The target is a polyketide cyclase from Pseudomonadota, possibly a single domain of it.

Target sequence: MSRFSLVTHWHLDAPIDRVWDAIFHAEEWPRWWKYVERVDDIAAGSPSGIGAIRRFKWKTALLYTLTFDLRATLIEPPYAIKGTASGEVEGVGVWRLTARDGLTRVRHEWDVRPTKAWMTALAPVAAPAFRWNHVHVMRAGGLALARRLGARLCLAETRGRSPHARRLKTEKR

Starting nanobody (VHH), numbered sequentially along the chain: QVQLVETGGGLVQPGGSLRLSCTASGFISSAPAMTWYRQAPGKQRELVAVIFLAGGIKNYTDSVRGRFTISRDNTKNMVYLQMNSLKPEDTAVYYCNVVGDSSWGQGTQVTVSS

In silico complex, binder last:
């Protein structure tokens, strides 16, 4: 079963608190991130938001949808959000923000495997297309976030964790 | 329900070429991709190539990369597989399939033999 480990960087010339608020309030993502179709609250967490479960429905650039739940496992405003994904993908997503050199640097880690039968069956041949989709979706998100904040997107890139070692990488929790 | 018709198979010598065609009819407007599979006698059906309809992204299994090209006619519900530098191990019945649909056609036989 194929696993995807992708890291996205966005550098925005906006205050870290404004970037944090936009990312944290995922219920607003459908209004500005064109590939996010819907976000539903499924379960309330603690007052800090830990343990909350939200259901995301994504429209992909490849004309299929993905629906999965994210359960928040760590929230450290304005620096970090971590969650476990379940549903049509399984794994972990992490947002990390830092303020550096007059910019907010966003790092998003996405470490998941697909669970849809057709995605699993096609993964030996279609993995580059699924990776392309993630890159495209995340670039669109970074551009849209910059527009929403009246800021510039100074960097947007997505890479595998270790391209030269990805075939030899053992899966970790 | 999608109906699939594969054509273009035949007998060819090693190093030769064939172009397979797949006509898909029925309701396919929401399909994300189309694929080619093949099945040799006594073996399981294997994925050969995929083309995603959005963006025209395509890829291949390692054994055919550089020799086979999947393509689509944007004005029609047709998908092609151009097969060059054919080898005896490419001998199989070739099937196309619409992702998300469980229907299969009869396939088209490709035989590579001297």
């Amino acid at each position: 079963m194929s696993r995807f480990s992708l890291v996205t960087h966005w550098h925005l010339d906006a205050p870290i608190d404004r970037v944090w608020d936009a990312i944290f309030h995922a219920e607003e993502w459908p209004r500005w991130w064109k590939y996010v179709e819907r976000v539903d609250d499924i379960a309330a967490g603690s007052p800090s938001g830990i343990g909350a479960i939200r259901r995301f429905k994504w429209k992909t650039a490849l004309l299929y949808t993905l629906t999965f739940d994210l359960r928040a496992t760590l929230i450290e405003p304005p620096y970090a959000i971590k969650g476990t994904a379940s549903g049509e993908v399984e794994g972990v997503g992490v947002w990390r923000l830092t303020a550096r050199d007059g910019l907010t640097r966003v790092r998003h880690e996405w470490d998941v495997r697909p669970t849809k039968a057709w995605m699993t069956a096609l993964a030996p041949v279609a993995a580059p297309a699924f990776r392309w989709n993630h890159v495209h979706v995340m670039r669109a998100g970074g551009l849209a976030l910059a527009r929403r904040l009246g800021a510039r997107l100074c960097l947007a890139e997505t890479r595998g964790r270790s391209p030269h070692a990805r075939r030899l990488k053992t899966e970790k929790r | 329900q999608v109906q699939l018709v594969e054509t273009g198979g035949g007998l060819v010598q090693p190093g030769g070429s064939l172009r397979l065609s797949c006509t898909a009819s029925g309701f396919i407007s929401s399909a994300p991709a189309m694929t080619w599979y093949r099945q040799a006698p006594g073996k399981q059906r294997e994925l050969v190539a995929v083309i995603f309809l959005a963006g025209g992204i395509k890829n291949y299994t390692d054994s055919v990369r550089g020799r086979f090209t999947i393509s689509r006619d944007n004005t029609k519900n047709m998908v092609y597989l151009q097969m060059n530098s054919l080898k005896p191990e490419d001998t199989a019945v070739y099937y196309c399939n619409v992702v998300g649909d469980s229907s299969w056609g009869q396939g088209t036989q490709v035989t590579v033999s001297s």

All structures and binding effects described here were computed, not measured.

## Trial 1: V50N+F52S+N59M

All three swaps fell in the binder's CDR2. Val50 had touched the target's Val125 and Ala126, while Phe52 lay against its Leu62, Trp118, Ala126, Ala129 and Phe130. The binder's Asn59 had contacted the target's Val125 and hydrogen-bonded to its backbone.

The prediction suggested that V50N+F52S+N59M might render the binder less potent than the parent sequence. No reliable pose emerged. Placing small polar side chains against a nonpolar patch probably cost packing, and methionine could not have made asparagine's hydrogen bond, but the effects were not separated.

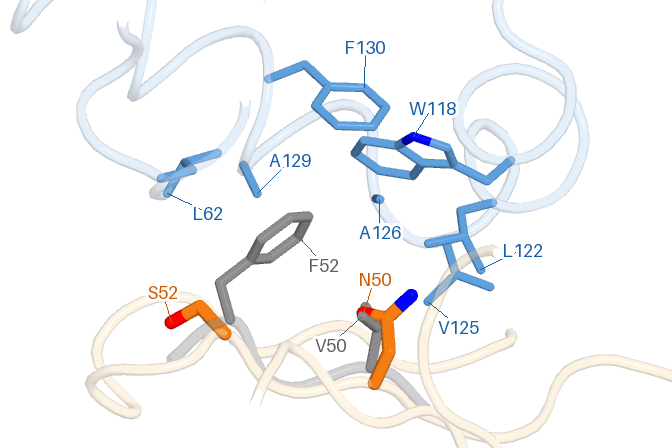
F52S and V50N laid onto the parent's pose near the target's Leu62, Trp118, Val125 and Phe130, with old side chains gray, new ones orange and target residues blue. Only one of the repeated predictions is pictured each time, with dashes for its possible hydrogen bonds; a bond that most other predictions lack is treated as absent in the text.

## Trial 2: F52M

This swap changed only the binder's Phe52, whose ring had bridged the target's Leu62 loop and the helical residues from Trp118 to Phe130.

Against the target, F52M made for a worse predicted binder, with no dependable placement. Methionine is hydrophobic too, so nonpolar character alone seemed insufficient. The site probably favored a broad, rigid ring over a flexible chain.

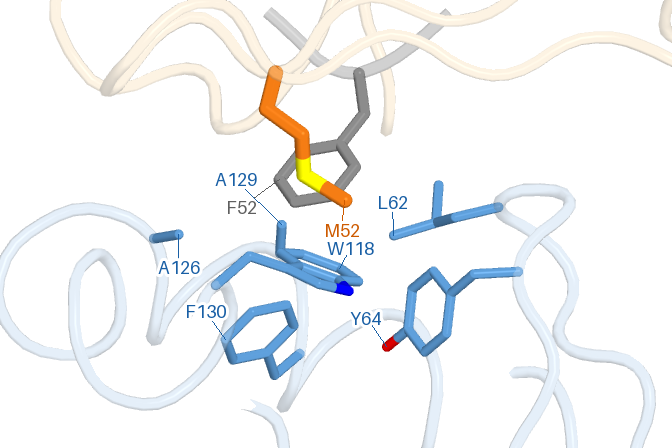
F52M beside the target's Leu62, Tyr64, Trp118 and Phe130.

## Trial 3: G100P

Gly100, in the binder's CDR3, had made no lasting contact with the target.

According to the prediction, the G100P variant bound better than the parent sequence, which it replaced. Pro100 rested against the target's Trp118, the pose shifted, and the binder's Leu53 gained contact with the target's Leu63. Proline rings stack well on aromatic faces and restrict the backbone, and either property could have helped.

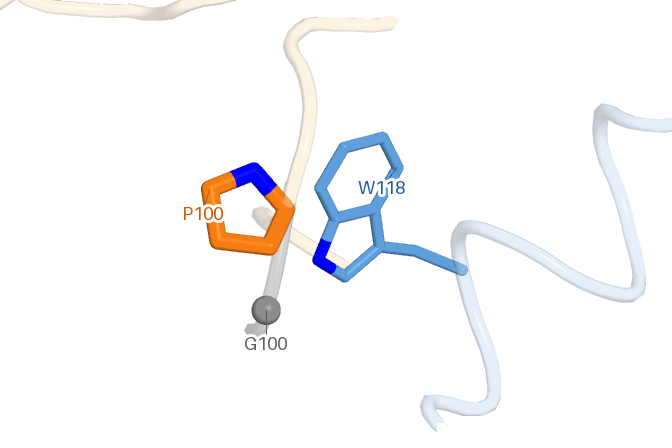
G100P beside the target's Trp118.

## Trial 4: V50D+F52I+N59F

The binder's Val50 and Asn59 still met the target's Val125, the latter through a hydrogen bond to its backbone. In the shifted pose, the binder's Phe52 had touched the target's Leu62, Ala126, Ala129 and Phe130.

Upon V50D+F52I+N59F, the complex was predicted to form far less readily, and its geometry was uncertain. The variant put a charge by a nonpolar surface, removed the ring at 52 and gave up a hydrogen-bonding amide. Any of these could have contributed.

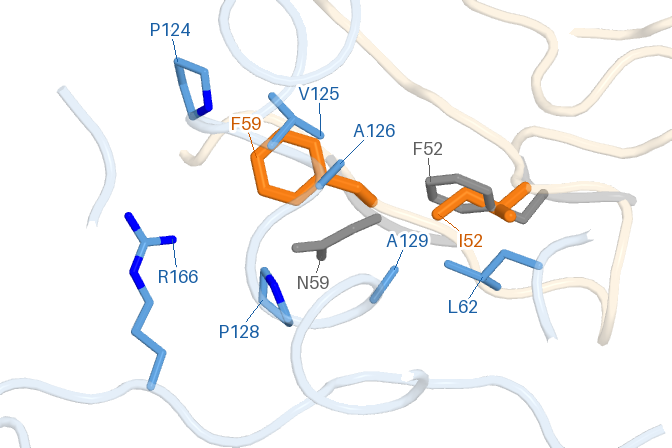
F52I and N59F laid onto the parent's pose near the target's Leu62, Val125, Pro128 and Ala129.

## Trial 5: A54L

The methyl group of the binder's Ala54, in CDR2, had sat against the target's Leu62 and Leu63.

The computed verdict on A54L was a large loss, with no trustworthy pose. Leucine suited those neighbors chemically, so size was the likelier problem. Alanine may already have filled the available space.

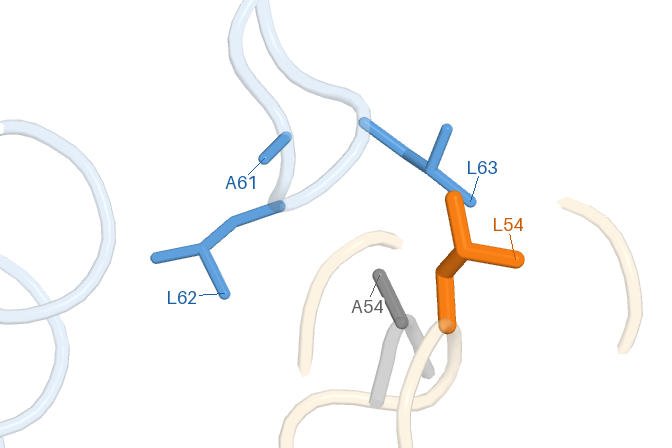
A54L laid onto the parent's pose beside the target's Ala61, Leu62 and Leu63.

## Trial 6: L53F+K58T+P100G

The binder's Leu53 had touched the target's Leu63, and its Pro100 had rested on the target's Trp118. Lys58, in the binder's CDR2, had no regular partner.

In summary, L53F+K58T+P100G was a large predicted setback, and the binder could not be placed with confidence. Returning to glycine undid the helpful swap of trial 3, which plausibly explained part of the drop. The effects of the two CDR2 swaps remained unknown.

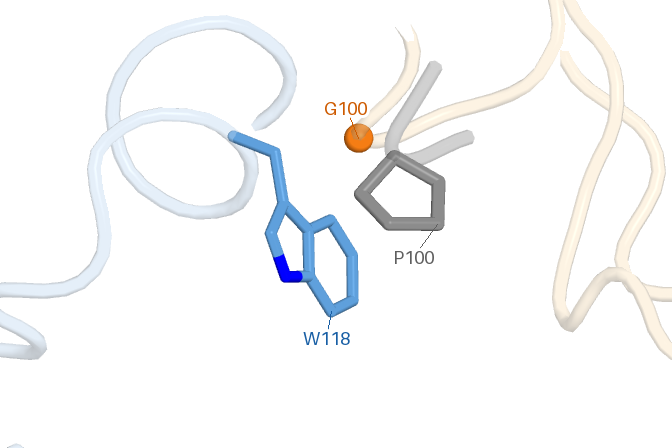
P100G laid onto the parent's pose beside the target's Trp118.

## Trial 7: S30N+F52W+V99P

Each binder CDR received one swap. Ser30 had made no stable contact, Phe52 had lain against the target's Leu62, Ala126, Ala129 and Phe130, and Val99 had touched the target's Trp118.

Modelling indicated that S30N+F52W+V99P might render the binder far more potent, and this variant became the parent sequence. Trp52 kept the ring's contacts and added the target's Tyr64 and Trp118. Pro99 stayed on Trp118, while Asn30 found no partner. The binder's Val50 left the target's Val125 and Ala126 for Leu122, and the binder's Asn59 lost its hydrogen bond but reached the target's Ala126.

The larger indole probably filled the hydrophobic site more fully, and a second proline may have stiffened CDR3. The gain nevertheless belonged to the three swaps together.

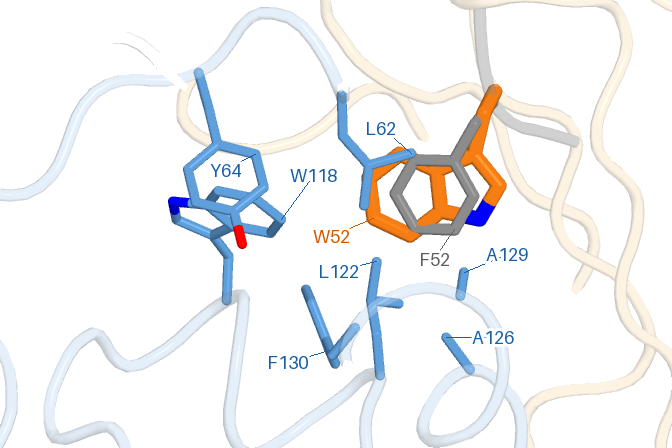
F52W among the target's Leu62, Tyr64, Trp118, Leu122 and Phe130.

## Trial 8: W52F+L53F+A54V

Three consecutive CDR2 residues changed. The binder's Trp52 had spanned the target's Leu62, Tyr64, Trp118, Ala126, Ala129 and Phe130. Its Leu53 and Ala54 had both met the target's Leu63, and Ala54 also met Leu62.

W52F+L53F+A54V made for a much worse predicted binder, without a credible pose. Shrinking the ring while enlarging the next two side chains may have spoiled the loop's fit. Crowding at 54 would have agreed with trial 5, although valine was not tested alone.

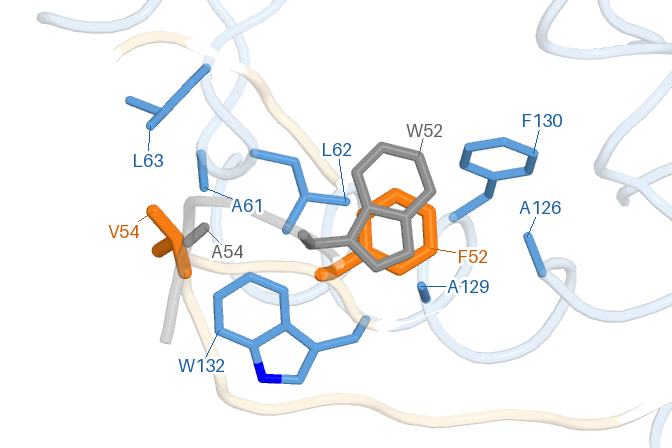
W52F and A54V near the target's Leu62, Leu63, Ala129 and Phe130.

## Trial 9: V50I+N59F+P100K

The binder's Val50 had touched the target's Leu122, its Asn59 the target's Val125 and Ala126, and its Pro100 the target's Trp118.

According to the prediction, the V50I+N59F+P100K variant bound far worse than the parent sequence. Its contacts could not be assigned reliably. A flexible, charged lysine may have been a poor substitute for proline, or phenylalanine too bulky at 59. Isoleucine was the mildest change chemically.

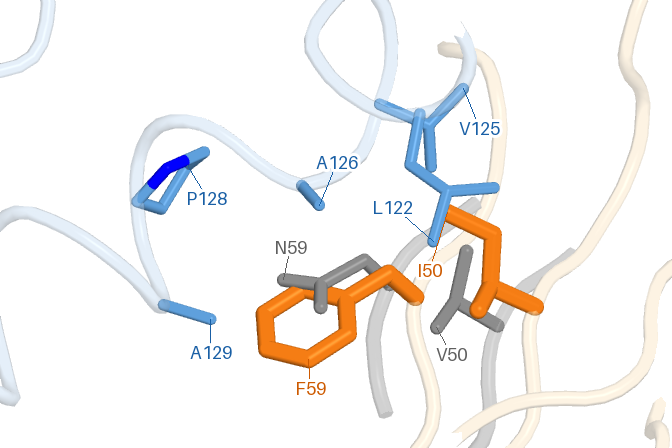
N59F and V50I near the target's Leu122, Val125, Ala126 and Pro128.

## Trial 10: N30Q+V50I+I57M

The binder's Asn30 had no consistent partner, Val50 had touched the target's Leu122, and Ile57, in CDR2, had touched the target's Trp132.

Upon N30Q+V50I+I57M, the complex was expected to form about as readily as before, so the parent sequence was kept. Ile50 added the target's Val125 and Ala126, and Met57 added its Ala129. Gln30 remained unengaged, and the binder's Asn59 lost the target's Ala126.

The extra contacts thus brought no evident benefit. Isoleucine's tolerance here suggested that the other two swaps had driven the loss in trial 9.

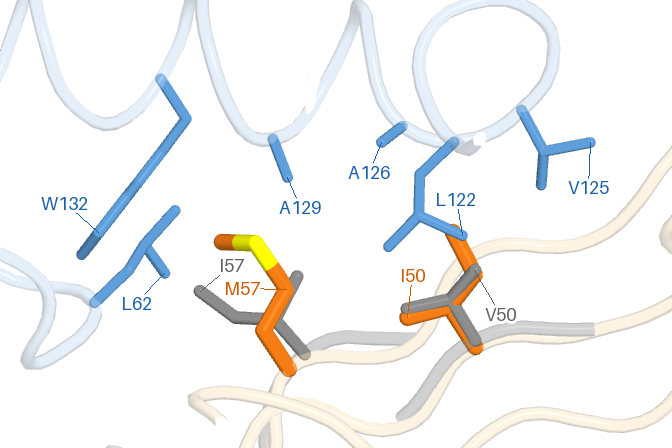
I57M and V50I near the target's Leu122, Val125, Ala129 and Trp132.

## Trial 11: W52F

Only the binder's Trp52 changed. Its indole had extended from the target's Leu62 and Tyr64 to Trp118, Ala126, Ala129 and Phe130.

The computed verdict on W52F was a large loss, leaving no well-defined pose. Phenylalanine had served in earlier parents, but alongside Asn30 and Pro99 the interface apparently depended on the larger ring. This swap alone could also have accounted for trial 8.

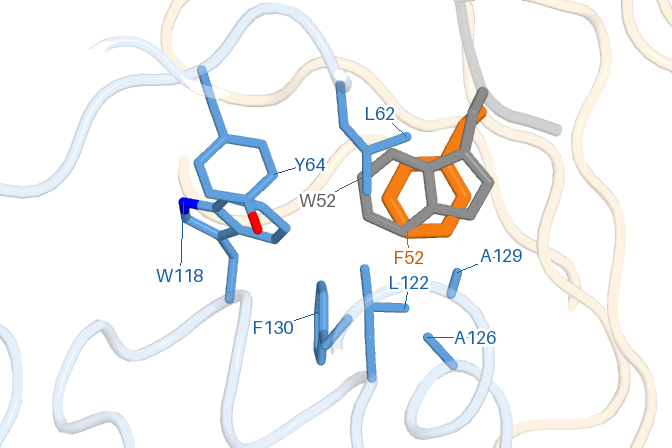
W52F among the target's Leu62, Tyr64, Trp118, Leu122 and Phe130.

## Trial 12: I28T+P32M+I57L

In the binder's CDR1, Ile28 had made no lasting contact and Pro32 had touched the target's Tyr64. The binder's Ile57 had rested on the target's Trp132.

In summary, I28T+P32M+I57L was a predicted improvement and became the parent sequence. Met32 reached the target's Leu63 and Trp118 as well as Tyr64, Leu57 added the target's Ala129, and Thr28 had no steady partner. The binder's Trp52 gave up the target's Tyr64 and Ala126, and now touched Leu122.

Methionine's longer reach across hydrophobic residues was a plausible cause, especially since gaining Ala129 had accompanied no benefit in trial 10. No variant isolated it, however.

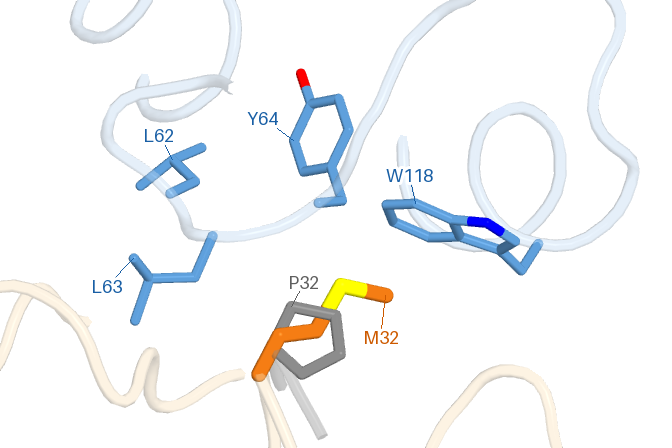
P32M beside the target's Leu62, Leu63, Tyr64 and Trp118.

## Trial 13: M32P+W52F+P100G

The binder's Met32, Trp52 and Pro100 had all touched the target's Trp118. Met32 had also met the target's Leu63 and Tyr64, and Trp52 its Leu62, Leu122, Ala129 and Phe130.

The prediction suggested that M32P+W52F+P100G might render the binder much less potent, and it offered no convincing pose. All three positions had reverted to their starting residues, probably thinning the packing around Trp118. The drop agreed with the single swaps of trials 3 and 11 and revealed little about position 32 itself.

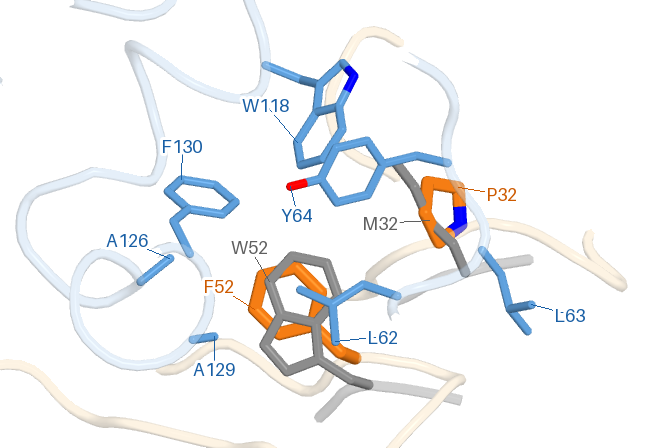
W52F and M32P near the target's Leu62, Leu63, Tyr64, Trp118 and Phe130.

## Trial 14: L53I+G56F+N59R

In the binder's CDR2, Leu53 had touched the target's Leu63, Gly56 had only grazed the target's Arg173, and Asn59 had lain against the target's Val125 and Ala126.

L53I+G56F+N59R made for a far worse predicted binder, whose placement was uncertain. Arginine may have been too long and charged for that nonpolar stretch of helix. Branching at 53 or bulk at 56 could equally have disturbed the loop.

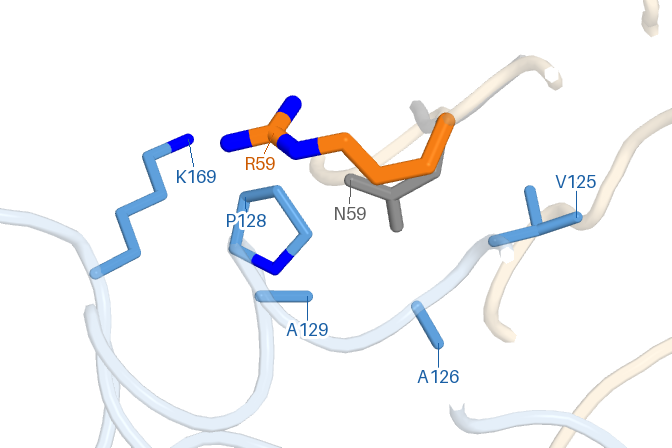
N59R near the target's Val125, Ala126, Pro128 and Lys169.

## Trial 15: G56N

The binder's Gly56 had made only glancing contact with the target's Arg173.

According to the prediction, the G56N variant bound about as well as the parent sequence, which was retained. Asn56 made no persistent contact. The position probably lay at the interface's edge, where a small polar side chain mattered little.

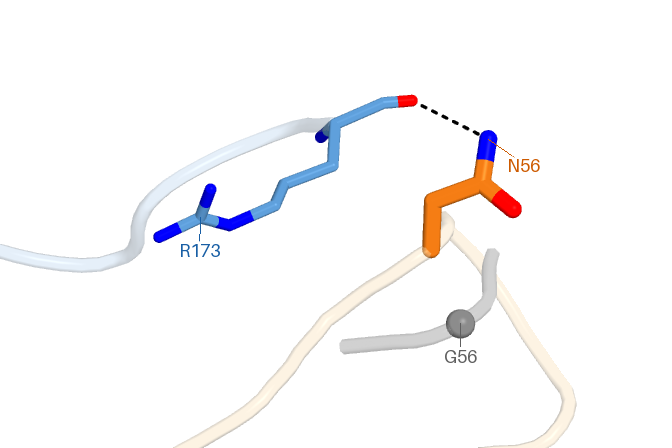
G56N near the target's Arg173.

## The resulting design and the target's preferences

The best design came from trial 12 and carried I28T+S30N+P32M+F52W+I57L+V99P+G100P. It was predicted to bind far better than the starting nanobody, with a confidently modelled interface.

Final sequence: QVQLVETGGGLVQPGGSLRLSCTASGFTSNAMAMTWYRQAPGKQRELVAVIWLAGGLKNYTDSVRGRFTISRDNTKNMVYLQMNSLKPEDTAVYYCNVPPDSSWGQGTQVTVSS

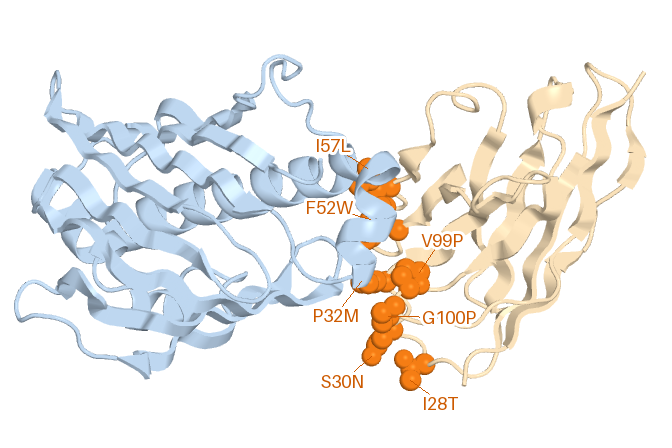
The final complex, with the target pale blue, the binder pale orange and the side chains that differ from the start as orange spheres.

The predictions favored close hydrophobic packing across the target's Leu62 to Tyr64 and its helical face from Trp118 to Trp132. At the center they favored a large aromatic at binder position 52, preferably tryptophan. Proline at 100 helped against the target's Trp118, and Pro99 and the long, nonpolar Met32, each introduced with other swaps, joined it there.

Around this core, the favored binder kept Leu53 and a small Ala54 against the target's Leu63, and framework Leu47 against its Leu122 and Val125. Medium-sized nonpolar residues suited 50 and 57, while positions 28 and 30 made no steady contact. The binder's Lys58 lay near the like-charged target Arg173, but was never changed alone.

The predictions argued most directly against a smaller or nonaromatic residue at 52, added bulk at 54 and glycine at 100. Polar or charged residues at 50, replacements for Leu53 and larger side chains in place of the compact Asn59 were also disfavored, though only in combination with other swaps.